The target is a bacterial DUF433 domain-containing protein: MTKKTEYKHIILNENQIPIIEGTTLKVVEIIMAKTSYGWSPEEIHFQHPYLTMSQIHAALAYYWEHQTELDADIEERENYAEEMQKESPETPFVQRLKSQGML

The starting design is an 86-residue minibinder: SEKLKKILYIYLVKFKRLAAELEQMFAENADSDSISKKIRELTRATGEIIALSKGLPAEAGNEIESITLRLQEEAKRHRAAQEAAQ

Backbone model:
């Protein structure tokens, strides 16, 4: 069951996760892209041309009003991913990334 | 940077999960609309991985891109079979 928020374009999905309405894209995914590259809203739009600038700004506004919650969510995702990588054999793709200093 | 590496790990884990879920959905003959939604999530994760890794050459046997293409083609066949049965 989805729920509207006070932000246009931003809804909570069935799992109570903020997403851009009409997509599967989570607000935290926009934030992770922004923090990874230091992207401006315009650069986010270039990388996600299926989004409007209004949707992008709504996601950013939602983030700042819910920063403590969403930062914790991002941290949990980071910790989970780190633990899963420790428990799995490295694939050739991961090995190549490490050899290039990307991991 | 350390933050970039953490984000790349997030998407690698997400990709592995999505691919596994798609394989199971094909094995269970899941609804094609549900498969299409999962394919869009997988395709987006692939794009993020490529962007974060500065676009490793596709011809270098990029495992992520190969798996994505295979699953996309399987989803197309699944939808065609579902539509032919109607």
């Amino acid at each position: 069951m989805t729920k509207k928020t006070e932000y246009k374009h931003i809804i909570l999905n069935e799992n109570q996760i903020p997403i851009i309405e009409g997509t599967t894209l989570k607000v935290v995914e926009i934030i992770m892209a922004k923090t990874s590259y230091g992207w401006s809203p315009e650069e986010i739009h270039f990388q996600h041309p299926y989004l409007t600038m209004s949707q992008i700004h709504a996601a950013l506004a939602y983030y700042w009003e819910h920063q403590t919650e969403l930062d914790a969510d991002i941290e949990e995702r980071e910790n989970y991913a780190e633990e899963m990588q420790k428990e799995s054999p490295e694939t050739p793709f991961v090995q190549r990334l490490k050899s290039q200093g990307m991991l | 940077s350390e933050k970039l590496k953490k984000i790349l790990y997030i998407y690698l884990v997400k990709f592995k999960r999505l691919a596994a879920e798609l394989e199971q959905m094909f094995a269970e003959n899941a609804d094609s609309d549900s498969i299409s939604k999962k394919i869009r999530e997988l395709t987006r994760a692939t794009g993020e991985i490529i962007a974060l890794s500065k676009g490793l050459p596709a011809e270098a046997g990029n495992e992520i891109e190969s798996i994505t293409l295979r699953l996309q083609e399987e989803a197309k066949r699944h939808r065609a079979a579902q539509e032919a049965a109607q």

The site combines hydrophobic and polar surfaces. Binder helix 1 lies against target M32, S36 and the helical stretch from R77 to Q85, and reaches a hydrophobic patch formed by F93, L97, M102 and L103. Binder helix 2 meets the target's T24 loop, E29 and Y37, while the following loop and helix 3 help cover target F93. All structures and binding outcomes described here are computed predictions, not measurements.

## Trial 1: K5M/Y11F

With K5M/Y11F, the binder is predicted to bind less tightly than the starting design. Binder K5 originally rests against target M102 and L103, and binder Y11 against M32. The variant cannot be placed reliably, leaving open whether the lost charge or the lost hydroxyl matters. The starting design remains the current lead.

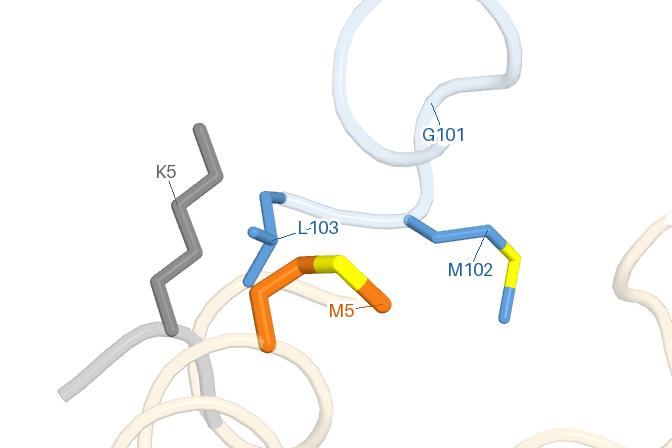
K5M beside target G101, M102 and L103, with the old side chain gray, the new one orange and target residues blue. Here and below, any dashes link polar atoms that lie close in one sampled model; the text counts only contacts that most of the models share.

## Trial 2: A51R

Mutant A51R shows enhanced predicted binding and becomes the current lead. Alanine on helix 2 scarcely reaches target Y37, whereas arginine lies against Y37 and W39 and hydrogen-bonds to Q47. The longer side chain probably helps by covering aromatic surface that a methyl group leaves exposed.

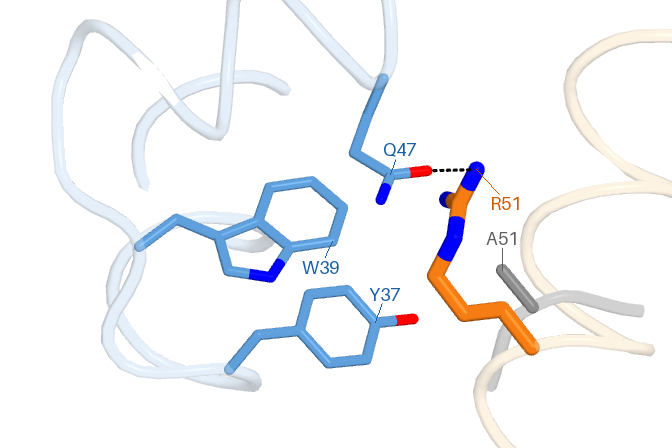
A51R beside target Y37, W39 and Q47.

## Trial 3: L8F

In the model, L8F appears neutral, and it is not kept. The ring on helix 1 retains leucine's contacts with target L97 and L103 and adds F93. Elsewhere, binder K5 loses target M102, L56 loses Q100, and K16 loses its hydrogen bond to S88, which may cancel the gain.

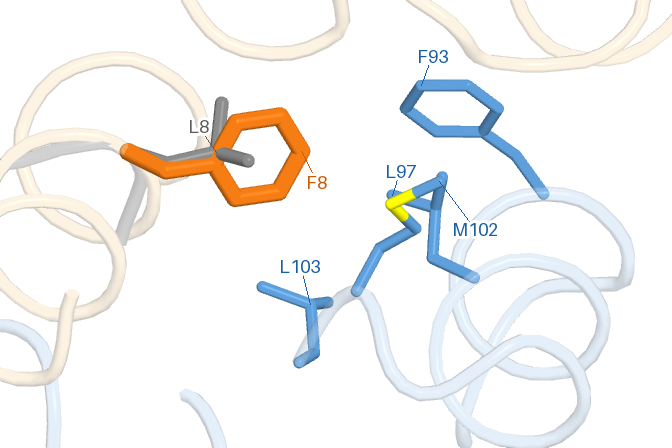
L8F among target F93, L97, M102 and L103.

## Trial 4: K3P/L12T

With K3P/L12T, the binder is expected to bind far less tightly, and the pair is dropped. In the current lead, binder K3 forms a salt bridge with target E78, and binder L12 touches F93. No dependable structure emerges for the variant. Proline could disturb the start of helix 1, and the small, polar threonine could suit the hydrophobic patch poorly.

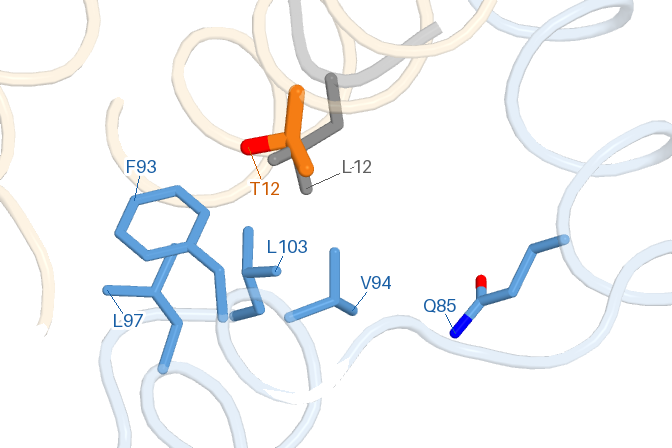
L12T near target Q85, F93, V94, L97 and L103.

## Trial 5: V13Y/R51W

Predicted binding is greatly diminished for mutant V13Y/R51W, so the current lead stands. Binder V13 nestles among target Y80, A81, M84 and Q85, where tyrosine may be too large. Tryptophan at binder position 51 also removes the group that hydrogen-bonds to target Q47. The variant's placement is uncertain, and neither substitution can be blamed alone.

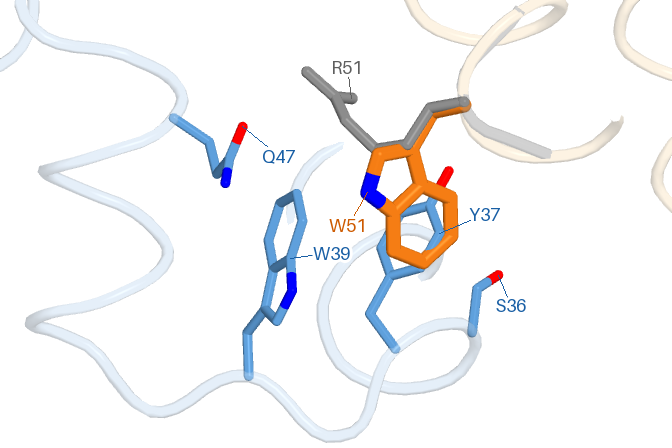
R51W near target Y37, W39 and Q47, with the variant laid onto the earlier design's pose.

## Trial 6: I10W/E59W

By computation, I10W/E59W severely compromises binding and is set aside. Binder I10 fits between target M32, R77, E78 and A81, while E59, in the binder's loop, only grazes R96. Crowding at position 10 is a plausible cause, though there is no trustworthy model of the variant to confirm it.

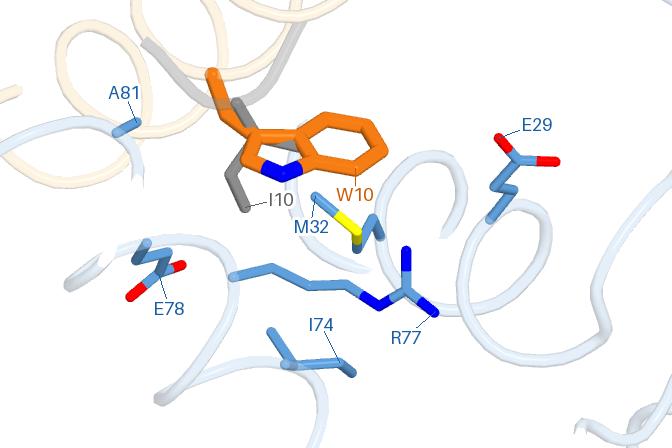
I10W among target M32, R77, E78 and A81.

## Trial 7: Y9I

With Y9I, the binder is predicted to bind about as tightly, and the current lead is unchanged. Tyrosine on helix 1 touches target Q85 and L103. Isoleucine keeps both and adds A81 and E82, and binder L12 gains target L97, yet the extra contacts bring no clear benefit.

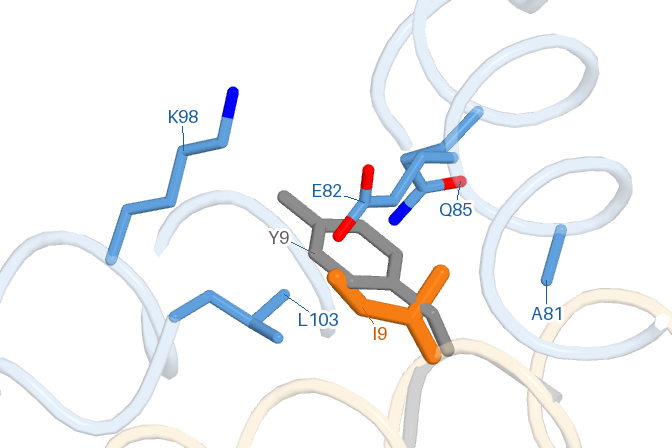
Y9I beside target A81, E82, Q85 and L103.

## Trial 8: K6Y/I64L

Mutant K6Y/I64L has sharply diminished modelled binding and is discarded. Binder K6 lies against target E78, and I64 on helix 3 against target F93. The variant has no well-defined binding mode. Losing a positive charge near glutamate, reshaping the contact with the ring, or both could be responsible.

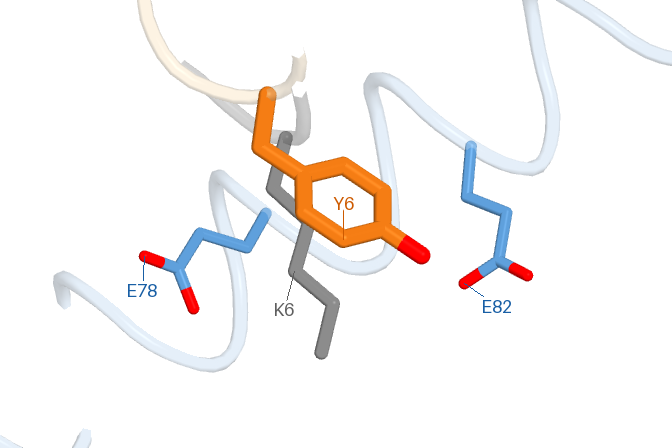
K6Y near target E78 and E82.

## Trial 9: Y9L

In the prediction, Y9L boosts binding, and it joins A51R in the current lead. Leucine adds target A81 and E82 to tyrosine's contacts with Q85 and L103, although binder I10 loses target M32. Isoleucine reaches the same partners, so these contacts do not explain the difference. Leucine's greater preference for helices may contribute.

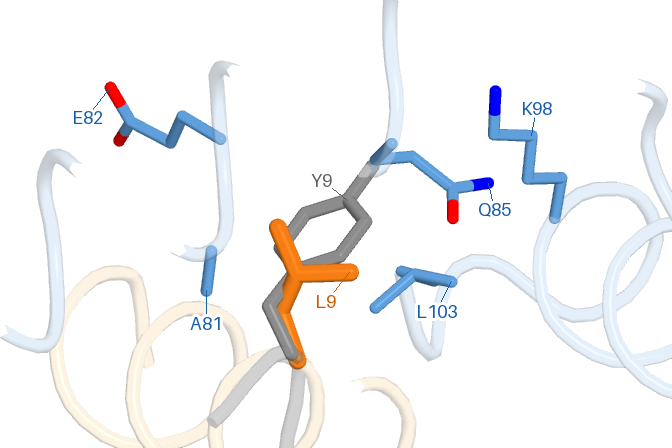
Y9L beside target A81, E82, Q85 and L103.

## Trial 10: I10K/L56S

With I10K/L56S, computed binding is far weaker, and neither substitution is kept. Binder I10 touches target R77 and E78, and L56 in the binder's loop contacts F93, R96, L97, Q100 and M102. The variant's contacts cannot be assigned. Lysine would bring a like charge near R77 and serine would cover much less hydrophobic surface, so either could be costly.

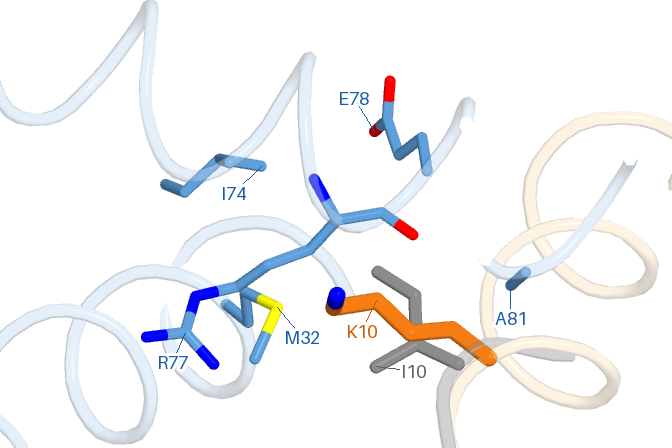
I10K near target M32, R77, E78 and A81, with the variant laid onto the earlier design's pose.

## Trial 11: G55F

Mutant G55F shows diminished predicted binding, so glycine stays. This loop residue only brushes target M102, whereas phenylalanine settles against Y37. Meanwhile, binder K5 loses target L103, and L8 loses both L97 and L103, suggesting that accommodating the ring draws helix 1 away from the hydrophobic patch.

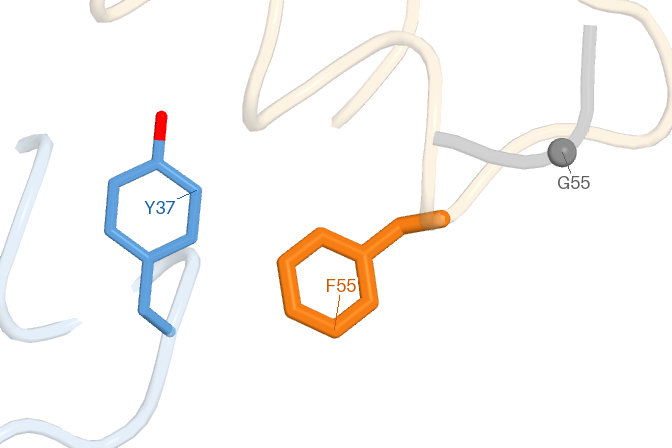
G55F beside target Y37, with the old binder laid onto the new pose.

## Trial 12: R17D/R40E

In the model, R17D/R40E appears to boost binding, and both enter the current lead. Neither arginine has a steady target partner. D17 on helix 1 now hydrogen-bonds to target Y80, E40 on helix 2 touches target T24, and binder E41 gains a salt bridge to K26. Against this, binder E48 loses a hydrogen bond to Y37, and binder K14 comes close to the like-charged R77. A less positive binder face may suit target K26 and R77, but the credit belongs to the pair.

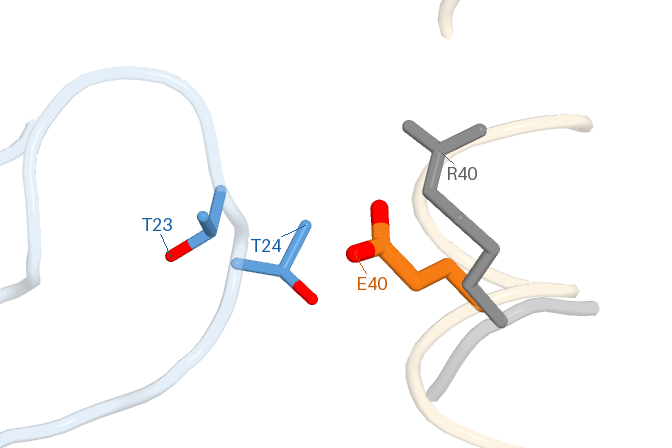
R40E beside target T23 and T24.

## Trial 13: R51K/A60S

With R51K/A60S, the binder is expected to bind about as tightly, and the pair is not adopted. At this stage binder R51 touches target Y37 and W39 without the bond to Q47. Lysine retains only Y37, which may be enough. At position 60 in the binder's loop, alanine and serine alike hardly reach target R96.

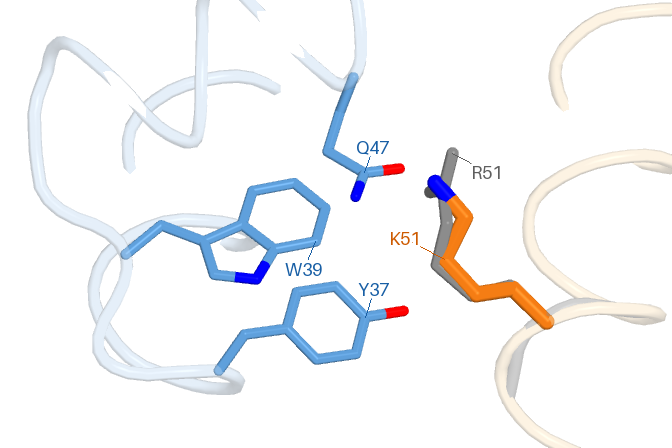
R51K near target Y37, W39 and Q47.

## Trial 14: R51Y

Predicted binding is preserved in mutant R51Y, and arginine stays. Tyrosine covers the same target rings, Y37 and W39, and hydrogen-bonds to W39. Binder I7 and E48 gain contacts with Y37, and binder E59 forms a salt bridge with R96, without clear advantage. Position 51 seems to need reach more than charge.

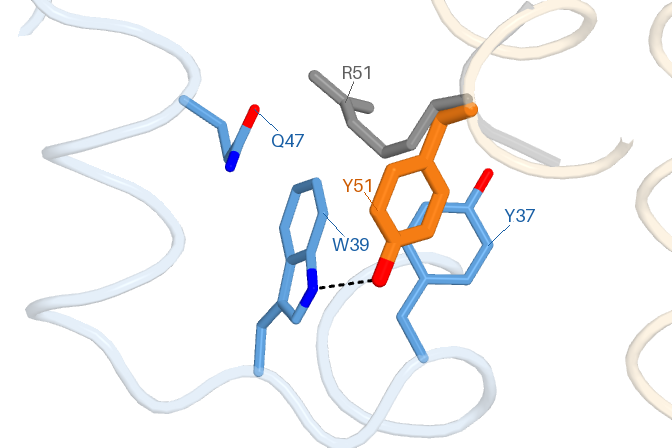
R51Y near target Y37, W39 and Q47.

## Trial 15: L12M

By computation, L12M is neutral, and leucine is retained. Methionine keeps target F93 and L97 but gives up L103. Binder L8 gains target M102 and E48 hydrogen-bonds to Y37, while binder P57 loses Q100. The patch apparently tolerates another hydrophobic side chain of similar size here.

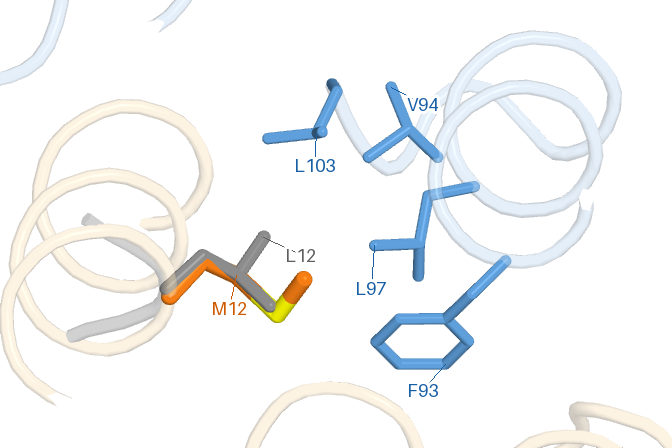
L12M among target F93, V94, L97 and L103.

## Trial 16: L8I

With L8I, the binder is predicted to bind less tightly, so the current lead stands. Isoleucine keeps target L103 but trades L97 for M102, and binder P57 loses Q100. Leucine and the tolerated phenylalanine both reach L97, suggesting that this contact matters and that a side chain branched next to the backbone makes it less easily.

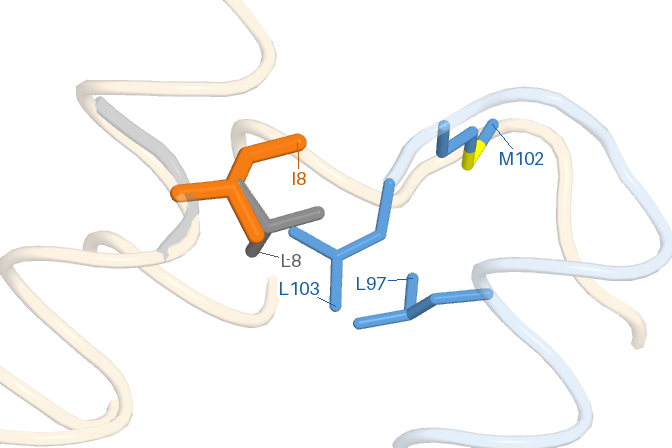
L8I beside target L97, M102 and L103.

## Trial 17: I7L/K14M

Mutant I7L/K14M shows enhanced modelled binding and becomes the current lead. On helix 1, L7 touches target M32 and S36 just as isoleucine does. Binder K14 sits near the positive target residues K26 and R77, whereas the neutral methionine only skims R77. Binder Y11 and E63 gain hydrogen bonds to target E29 and T91 respectively, and binder N62 reaches F93. Relief of repulsion is a plausible explanation, though neither substitution is tested alone.

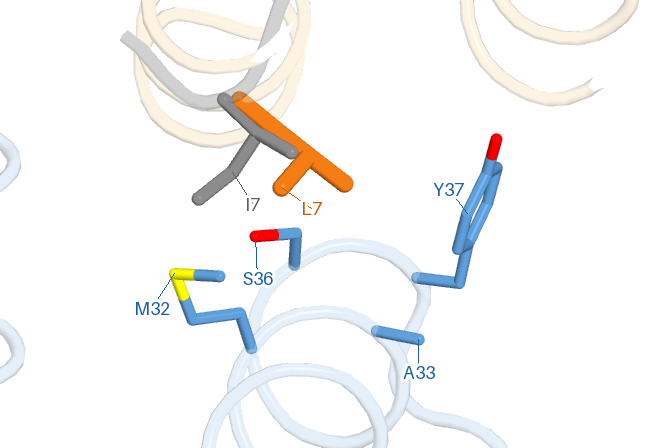
I7L beside target M32, A33, S36 and Y37.

## What the target wants

The best design of the series carries I7L/Y9L/K14M/R17D/R40E/A51R. It is predicted to bind far better than the starting design, with a confidently modelled interface.

Its sequence is: SEKLKKLLLIYLVMFKDLAAELEQMFAENADSDSISKKIEELTRATGEIIRLSKGLPAEAGNEIESITLRLQEEAKRHRAAQEAAQ

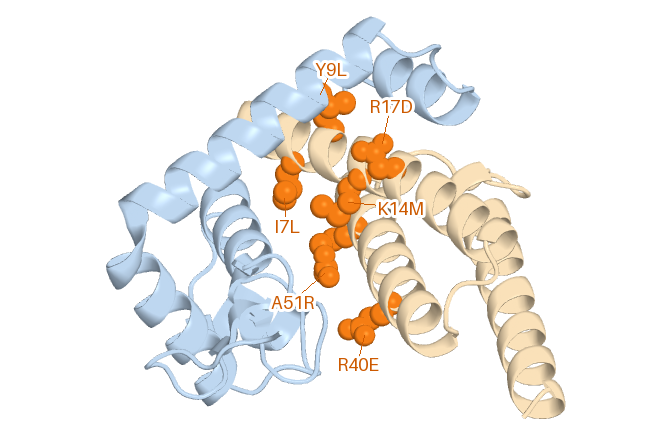
The final complex, with the target pale blue, the binder pale orange and side chains that differ from the start as orange spheres.

The predictions favor a binder whose helix 1 presents moderately sized aliphatic side chains. Binder L7 and I10 meet target M32, L9 and V13 flank target A81, and L8 and L12 cover the patch around target L97. Binder I49, L56 and I64 gather around target F93. Phenylalanine is tolerated at position 8 and methionine at 12. Position 51 does best with a side chain that reaches target Y37, with arginine, lysine and tyrosine performing similarly.

Around target T24, K26, R77 and Y80, the predictions favor less positive charge on the binder: a neutral residue at 14 and acidic ones at 17 and 40, each supported only as part of a pair. Binder E41 and R44 supply salt bridges to target K26 and E29 respectively.

They disfavor isoleucine at binder position 8 and phenylalanine at 55. Paired substitutions also counsel caution with large aromatics at 10 and 13, polar residues at 10, 12 and 56, and changes to K3, K5, K6, Y11 or I64, although the individual costs are unresolved. An added contact is no guarantee of better predicted binding, particularly when it displaces contacts already in place.